Engineer: The target is a NinX family phage protein from Pantoea: MNKEGVMRNIAVKTDELTGAALDWAVADAIGLPKPKQVDGDGVWHRWYQPVLSNGEPWGSEECFHPSTDWSQCGPLINRFKVMVDHDFEDYSTPKEPCYAESNYYWAIGETELIAICRTIVKRHFGESVNVPAELVETA

The starting binder is a nanobody: DVQLQESGGGLVQAGGSLRLSCAASGSITGLRVTGWWRQAPGKEREFVARIFRSGDILLADSVKGRFTISIDSAENTLALQMNRLKPEDTAVYYCFAIRFRTYWGQGTQVTVSS

This is the structural model for those sequences.
């Protein structure tokens, strides 16, 4: 964190993003609000949810993790017209058998969710993206 | 690691044709995705075409109807046939392949004079 308590960002290759760092980058790409502080296990992101007429969120606030949750990732497929392909039948298949493509950008991943999320990040930020340093470390 | 080497670039008059080739180390049919990007001076890289191992093809709108992408398994090469070339096709053309990660060639210059 810098002297004002703001999380310090580091640049990460988009094709290497996983976990919370990838989820953060997707939230950034789609314009979700940034949290004011990081809790003990990560960074809260308010994902899309309806709001009441007074501007208050409807329902409970949930952590945004589209790289591991199909219910959060699925709407992104239609929004960004993502094509997904899969290569599980090749015995020499790499560790990252899933492929995703959107607007001529592509990425691969261990799961379809990871490939989709990386593709969305890449089409918005390119081959490198700034994420909070805390999210790259496992603690 | 996959090593890629482009060839076939050069100077051509507008309306002309060129055929680019990309040789790969190892079997090109073992690569999930192969294709071409290009970069004109002072501009961002631009997608041109890709072909899946299955044969499924995607071409950028700017080259659709003029360029054809194919795999020659006998020669173990990826090819880009470029017809009806325009000055705006002038760029360095890079071959790419996807297997465990994205691999790039060194590029070949294509210059289209009016």

Which part of the target are we looking at?

Analyst: A site built mostly from strands, which carry the aromatic and hydrophobic residues Met83, Tyr99, Tyr105, Trp106 and Ile108, along with acidic Asp85 and Glu101. Target loops add Asp87 and Tyr104, and a helix adds Asp15 and Glu16. The starting nanobody has no reliable placement on the target. All structures and effects on binding here are a model's predictions, plausible but unmeasured. Numbering is sequential along each chain and follows no antibody scheme.

Engineer: Which direction does predicted binding move with lysine in place of Arg53, in the binder's CDR2?

Analyst: Nowhere; it stays about flat. The change keeps the positive charge, and neither version settles into a position clear enough to compare contacts. The starting design remains the current lead.

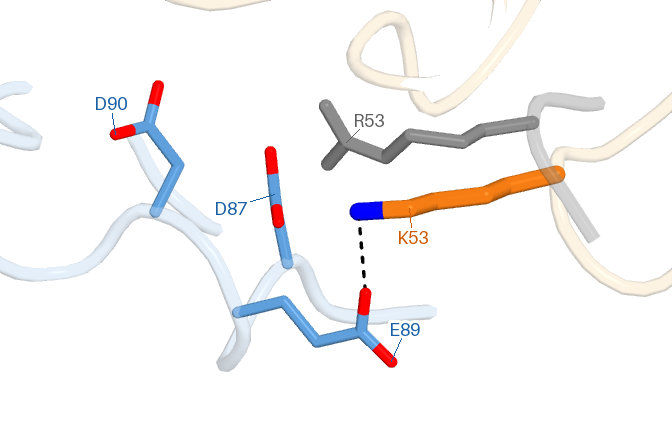
Lysine (orange) in place of binder Arg53 (gray), with target Asp87, Glu89 and Asp90 (blue). The close-ups each come from a single predicted structure, whose polar contacts are dashed; the description keeps to bonds found in a majority of the models.

Engineer: How is recognition altered by aspartate in place of Phe52 and threonine in place of Arg53 in CDR2, plus tyrosine in place of Arg99 in CDR3?

Analyst: Predicted recognition worsens. Together the changes make the binder more negative, which might suit an acidic site poorly, but its placement is uncertain and no single change can be blamed.

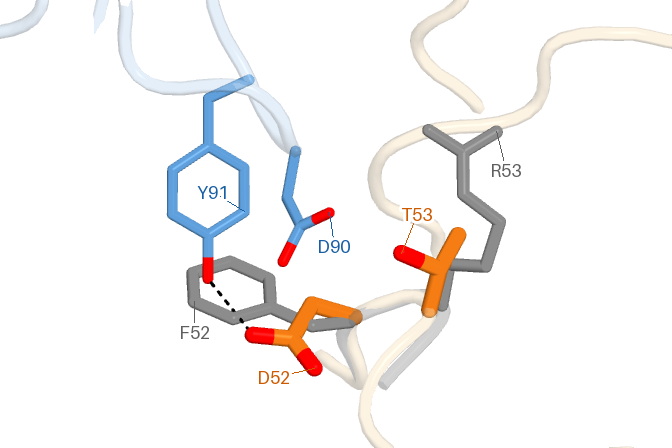
Aspartate and threonine in place of binder Phe52 and Arg53, with target Asp90 and Tyr91 and the old binder laid onto the new pose.

Engineer: Does glycine in place of Ile98, in CDR3, weaken or strengthen binding?

Analyst: It is predicted to weaken it. Glycine removes a hydrophobic side chain and loosens the backbone. Either could matter, though there are no dependable contacts to check.

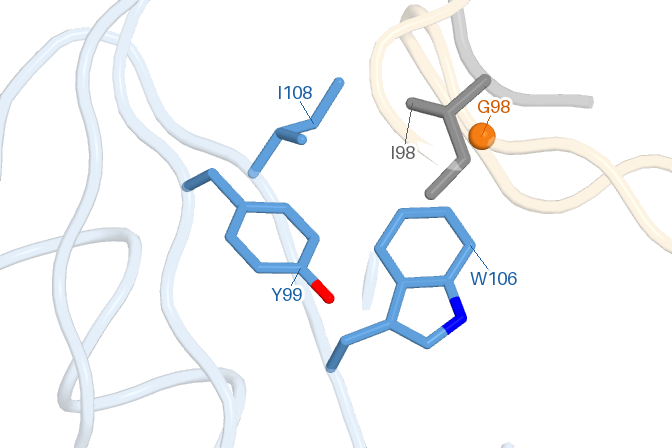
Glycine in place of binder Ile98, with target Tyr99, Trp106 and Ile108.

Engineer: Does isoleucine in place of Leu58, in CDR2, render the binder less effective?

Analyst: Yes, less effective in the model. The side chain keeps its size but branches closer to the backbone. With neither design placed reliably, the cause is unclear.

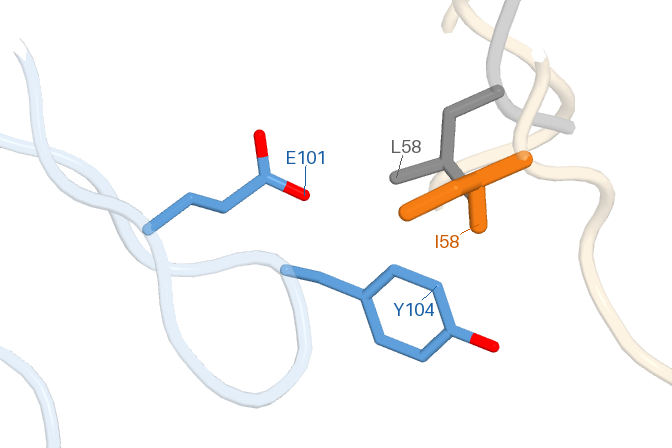
Isoleucine in place of binder Leu58, with target Glu101 and Tyr104.

Engineer: How's binding affected by leucine in place of Phe96, in CDR3?

Analyst: Negatively, by prediction. An aromatic ring gives way to a smaller aliphatic group, and there is still no settled interface to explain the loss.

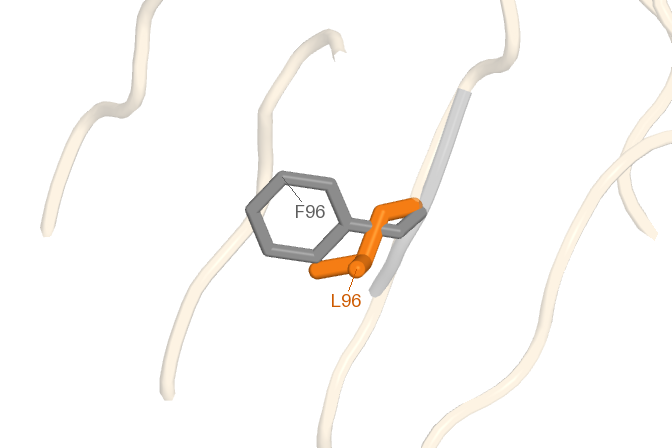
Leucine in place of binder Phe96, with the old binder laid onto the new pose and no target residue near enough to draw.

Engineer: Which direction does binding move with only leucine in place of the binder's Phe52?

Analyst: It is expected to stay about level. The position remains hydrophobic and the placement unresolved. The starting design is still the current lead.

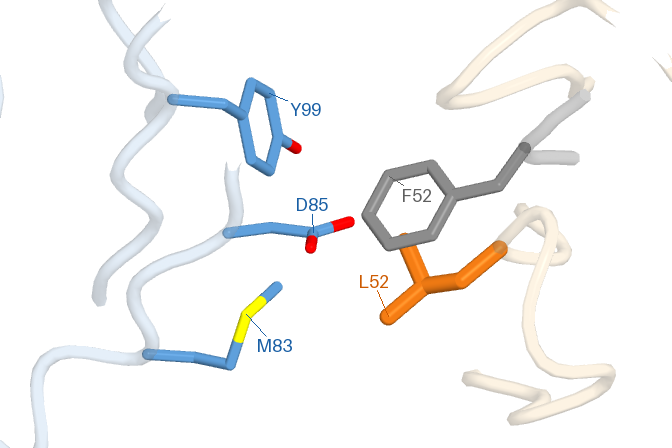
Leucine in place of binder Phe52, with target Met83, Asp85 and Tyr99.

Engineer: How does leucine in place of Ile98 alter the way the binder recognises the target?

Analyst: Predicted recognition improves. The binder now takes a credible position, with its Leu98 resting against target Tyr99 and Ile108. Since glycine does worse and isoleucine is the same size as leucine, this patch seems to reward hydrophobic bulk of a particular shape. This design becomes the current lead.

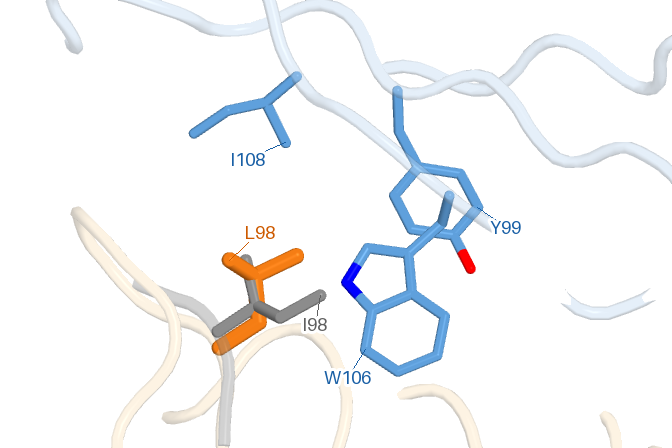
Leucine in place of binder Ile98, with target Tyr99, Trp106 and Ile108.

Engineer: On that lead, does lysine in place of Arg53 weaken or strengthen binding?

Analyst: Neither; modelled binding is steady. Both side chains form salt bridges with target Asp87 and Glu89, while close packing shifts from target Glu89 to Tyr91. Either positive group appears to serve. The current lead keeps arginine.

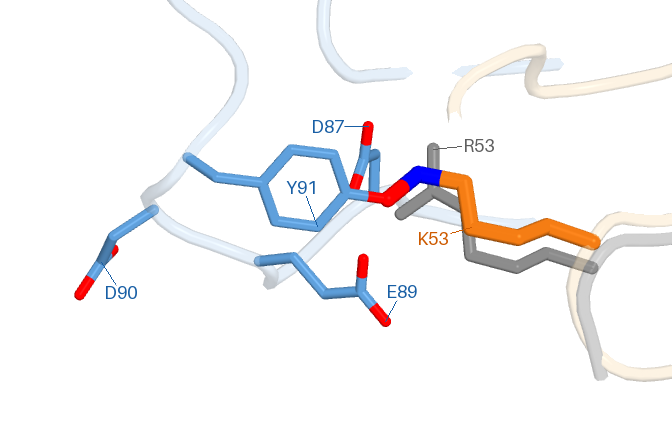
Lysine in place of binder Arg53, with target Asp87, Glu89, Asp90 and Tyr91.

Engineer: Does threonine in place of Phe96 render the binder less effective?

Analyst: Yes, far less effective, as computed. The binder's Phe96 lies against target Trp106, and with threonine the binder loses its defined placement. A small polar side chain is probably a poor partner for that broad ring.

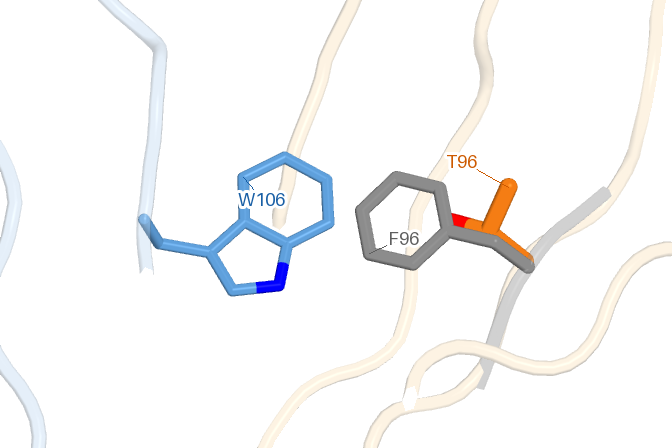
Threonine in place of binder Phe96, with target Trp106 and the variant laid onto the earlier design's pose.

Engineer: How's binding affected by tyrosine in place of the binder's Leu58?

Analyst: Negatively, and the predicted drop is large. Leucine sits against target Tyr104, whereas the tyrosine design cannot be placed with confidence. Isoleucine also does worse in the starting design, so the fit may depend on leucine's shape as well as its size.

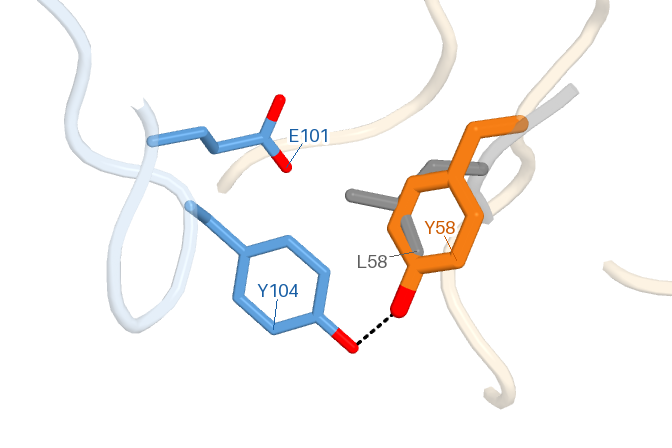
Tyrosine in place of binder Leu58, with target Glu101 and Tyr104.

Engineer: Which direction does binding move with tyrosine in place of Phe100, in CDR3?

Analyst: Nowhere much, in the prediction. Phenylalanine only grazes target Glu96 and Ile108, while tyrosine makes a hydrogen bond to target Ser92. That bond may merely replace one with water. The change is not kept.

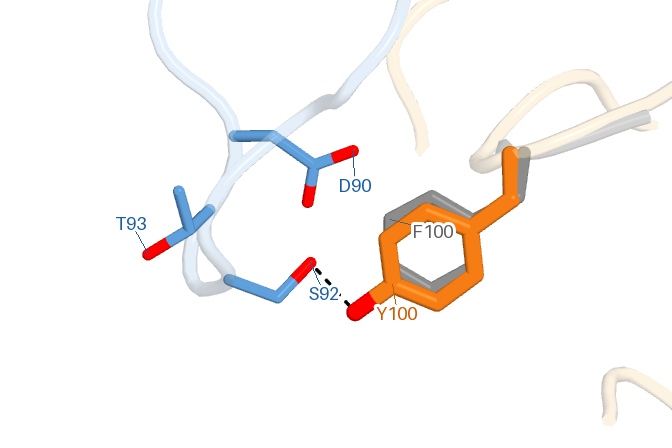
Tyrosine in place of binder Phe100, with target Asp90, Ser92 and Thr93.

Engineer: How is recognition altered by alanine in place of Val33 in CDR1, together with leucine in place of Phe52 and lysine in place of Arg53 in CDR2?

Analyst: Modelled recognition improves. Alanine only brushes target Tyr99, which valine presses against. Leucine keeps phenylalanine's contact with that tyrosine but loses target Met83. Lysine keeps the salt bridge to target Asp87 and lies against it, but gives up target Glu89.

These sparser contacts do not explain the gain. The CDR2 changes are each neutral in earlier designs, but alanine never appears alone, so the credit belongs to the combination. All three pass into the current lead.

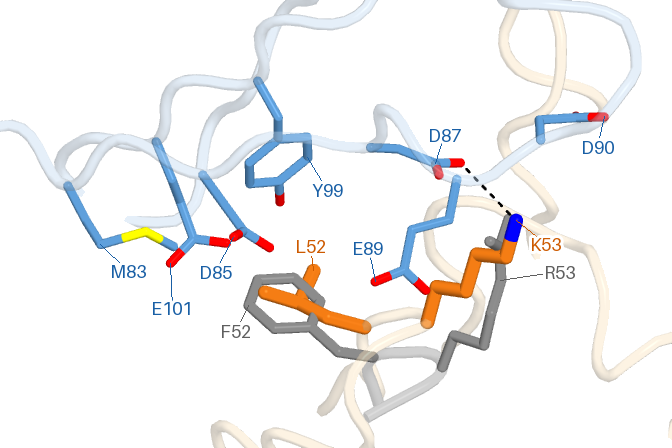
Leucine and lysine in place of binder Phe52 and Arg53, with target residues including Met83, Asp87, Glu89 and Tyr99.

Engineer: Does lysine in place of the binder's Arg99 weaken or strengthen binding?

Analyst: Neither; it is predicted to hold steady. Both residues just skim target Ile108, so this conservative change probably has little to disturb. Arginine stays.

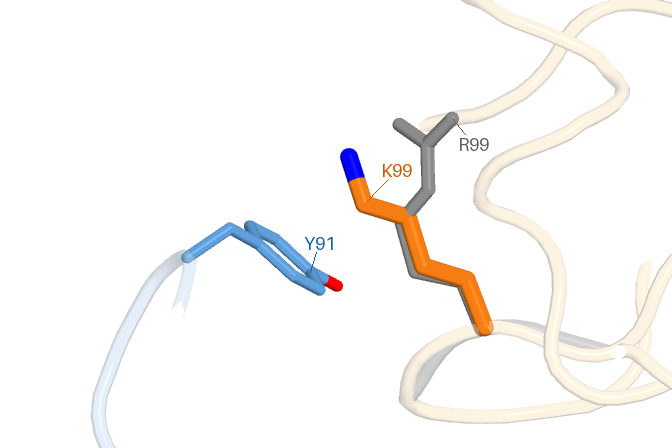
Lysine in place of binder Arg99, with target Tyr91.

Engineer: Does valine in place of Phe96 render the binder less effective?

Analyst: No, it is predicted to be more effective. Valine still meets target Trp106, and the binder's Ala33 and Arg50 now reach that ring, while its Trp37 loses contact with it. The binder's Arg32 also trades a hydrogen bond to the backbone of target Pro97 for a salt bridge with target Asp85.

A compact nonpolar side chain may let the surfaces settle differently. Threonine is similar in shape but polar, and leucine is longer, which could account for their losses. Those changes are made in different designs, however, so valine's benefit may depend on its neighbours. This becomes the current lead.

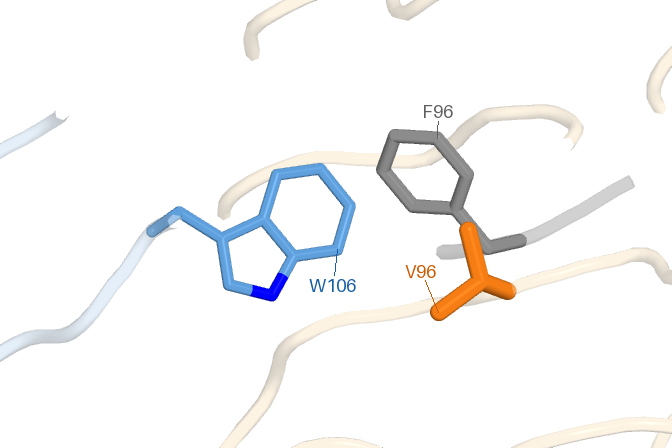
Valine in place of binder Phe96, with target Trp106.

Engineer: How's binding affected by tyrosine in place of Arg101, in CDR3?

Analyst: It isn't, really, in the model. Arginine lies against target Lys13 and Asp15, close to the lysine's like charge. Tyrosine keeps those contacts without the repulsion, and also touches and hydrogen-bonds to target Glu16. However, the binder's Thr102 loses a hydrogen bond to target Asp15, perhaps cancelling the gain. The current lead keeps arginine.

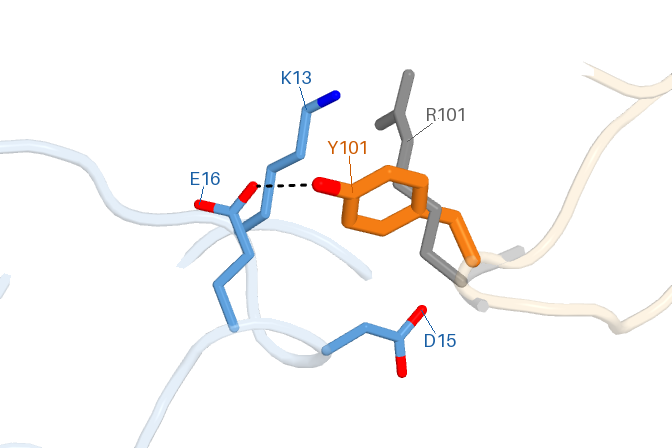
Tyrosine in place of binder Arg101, with target Lys13, Asp15 and Glu16.

Engineer: Which design comes out best overall?

Analyst: The one carrying Ala33, Leu52, Lys53, Val96 and Leu98: DVQLQESGGGLVQAGGSLRLSCAASGSITGLRATGWWRQAPGKEREFVARILKSGDILLADSVKGRFTISIDSAENTLALQMNRLKPEDTAVYYCVALRFRTYWGQGTQVTVSS

Its predicted binding is far better than the starting design's, though confidence in the interface is only moderate.

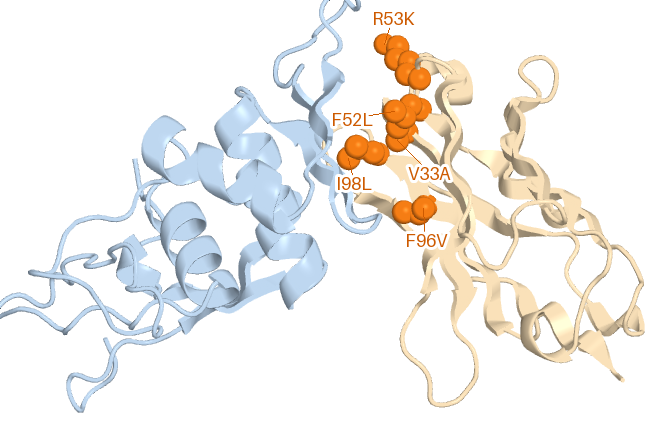
The whole final complex, with the target pale blue, the binder pale orange and side chains that differ from the start as orange spheres.

Engineer: So what does this target want from a binder?

Analyst: The predictions favor closely fitting nonpolar side chains over its aromatic patch. The binder's Leu98 spans target Tyr99, Trp106 and Ile108, its compact Val96 and Ala33 meet target Trp106, and its Leu52 meets target Tyr99. Binder Leu58 and the framework's Trp37 and Phe47 gather around target Tyr104.

Around that patch, they favor positive side chains facing the acids: binder Arg32, Arg50 and Lys53 pair with target Asp85, Glu101 and Asp87, respectively. The binder's polar Thr102 adds hydrogen bonds to target Asp15, Trp106 and Lys122. Of these positions only 53 is varied, and it accepts arginine or lysine.

In the binder, the predictions argue against glycine at 98, threonine at 96, and tyrosine or isoleucine at 58. Leucine at 96 and the combined shift toward negative charge also fare worse in the starting design. New hydrogen bonds from tyrosine at 100 or 101 bring no clear predicted gain, so the fit against the target's aromatic residues appears to come first.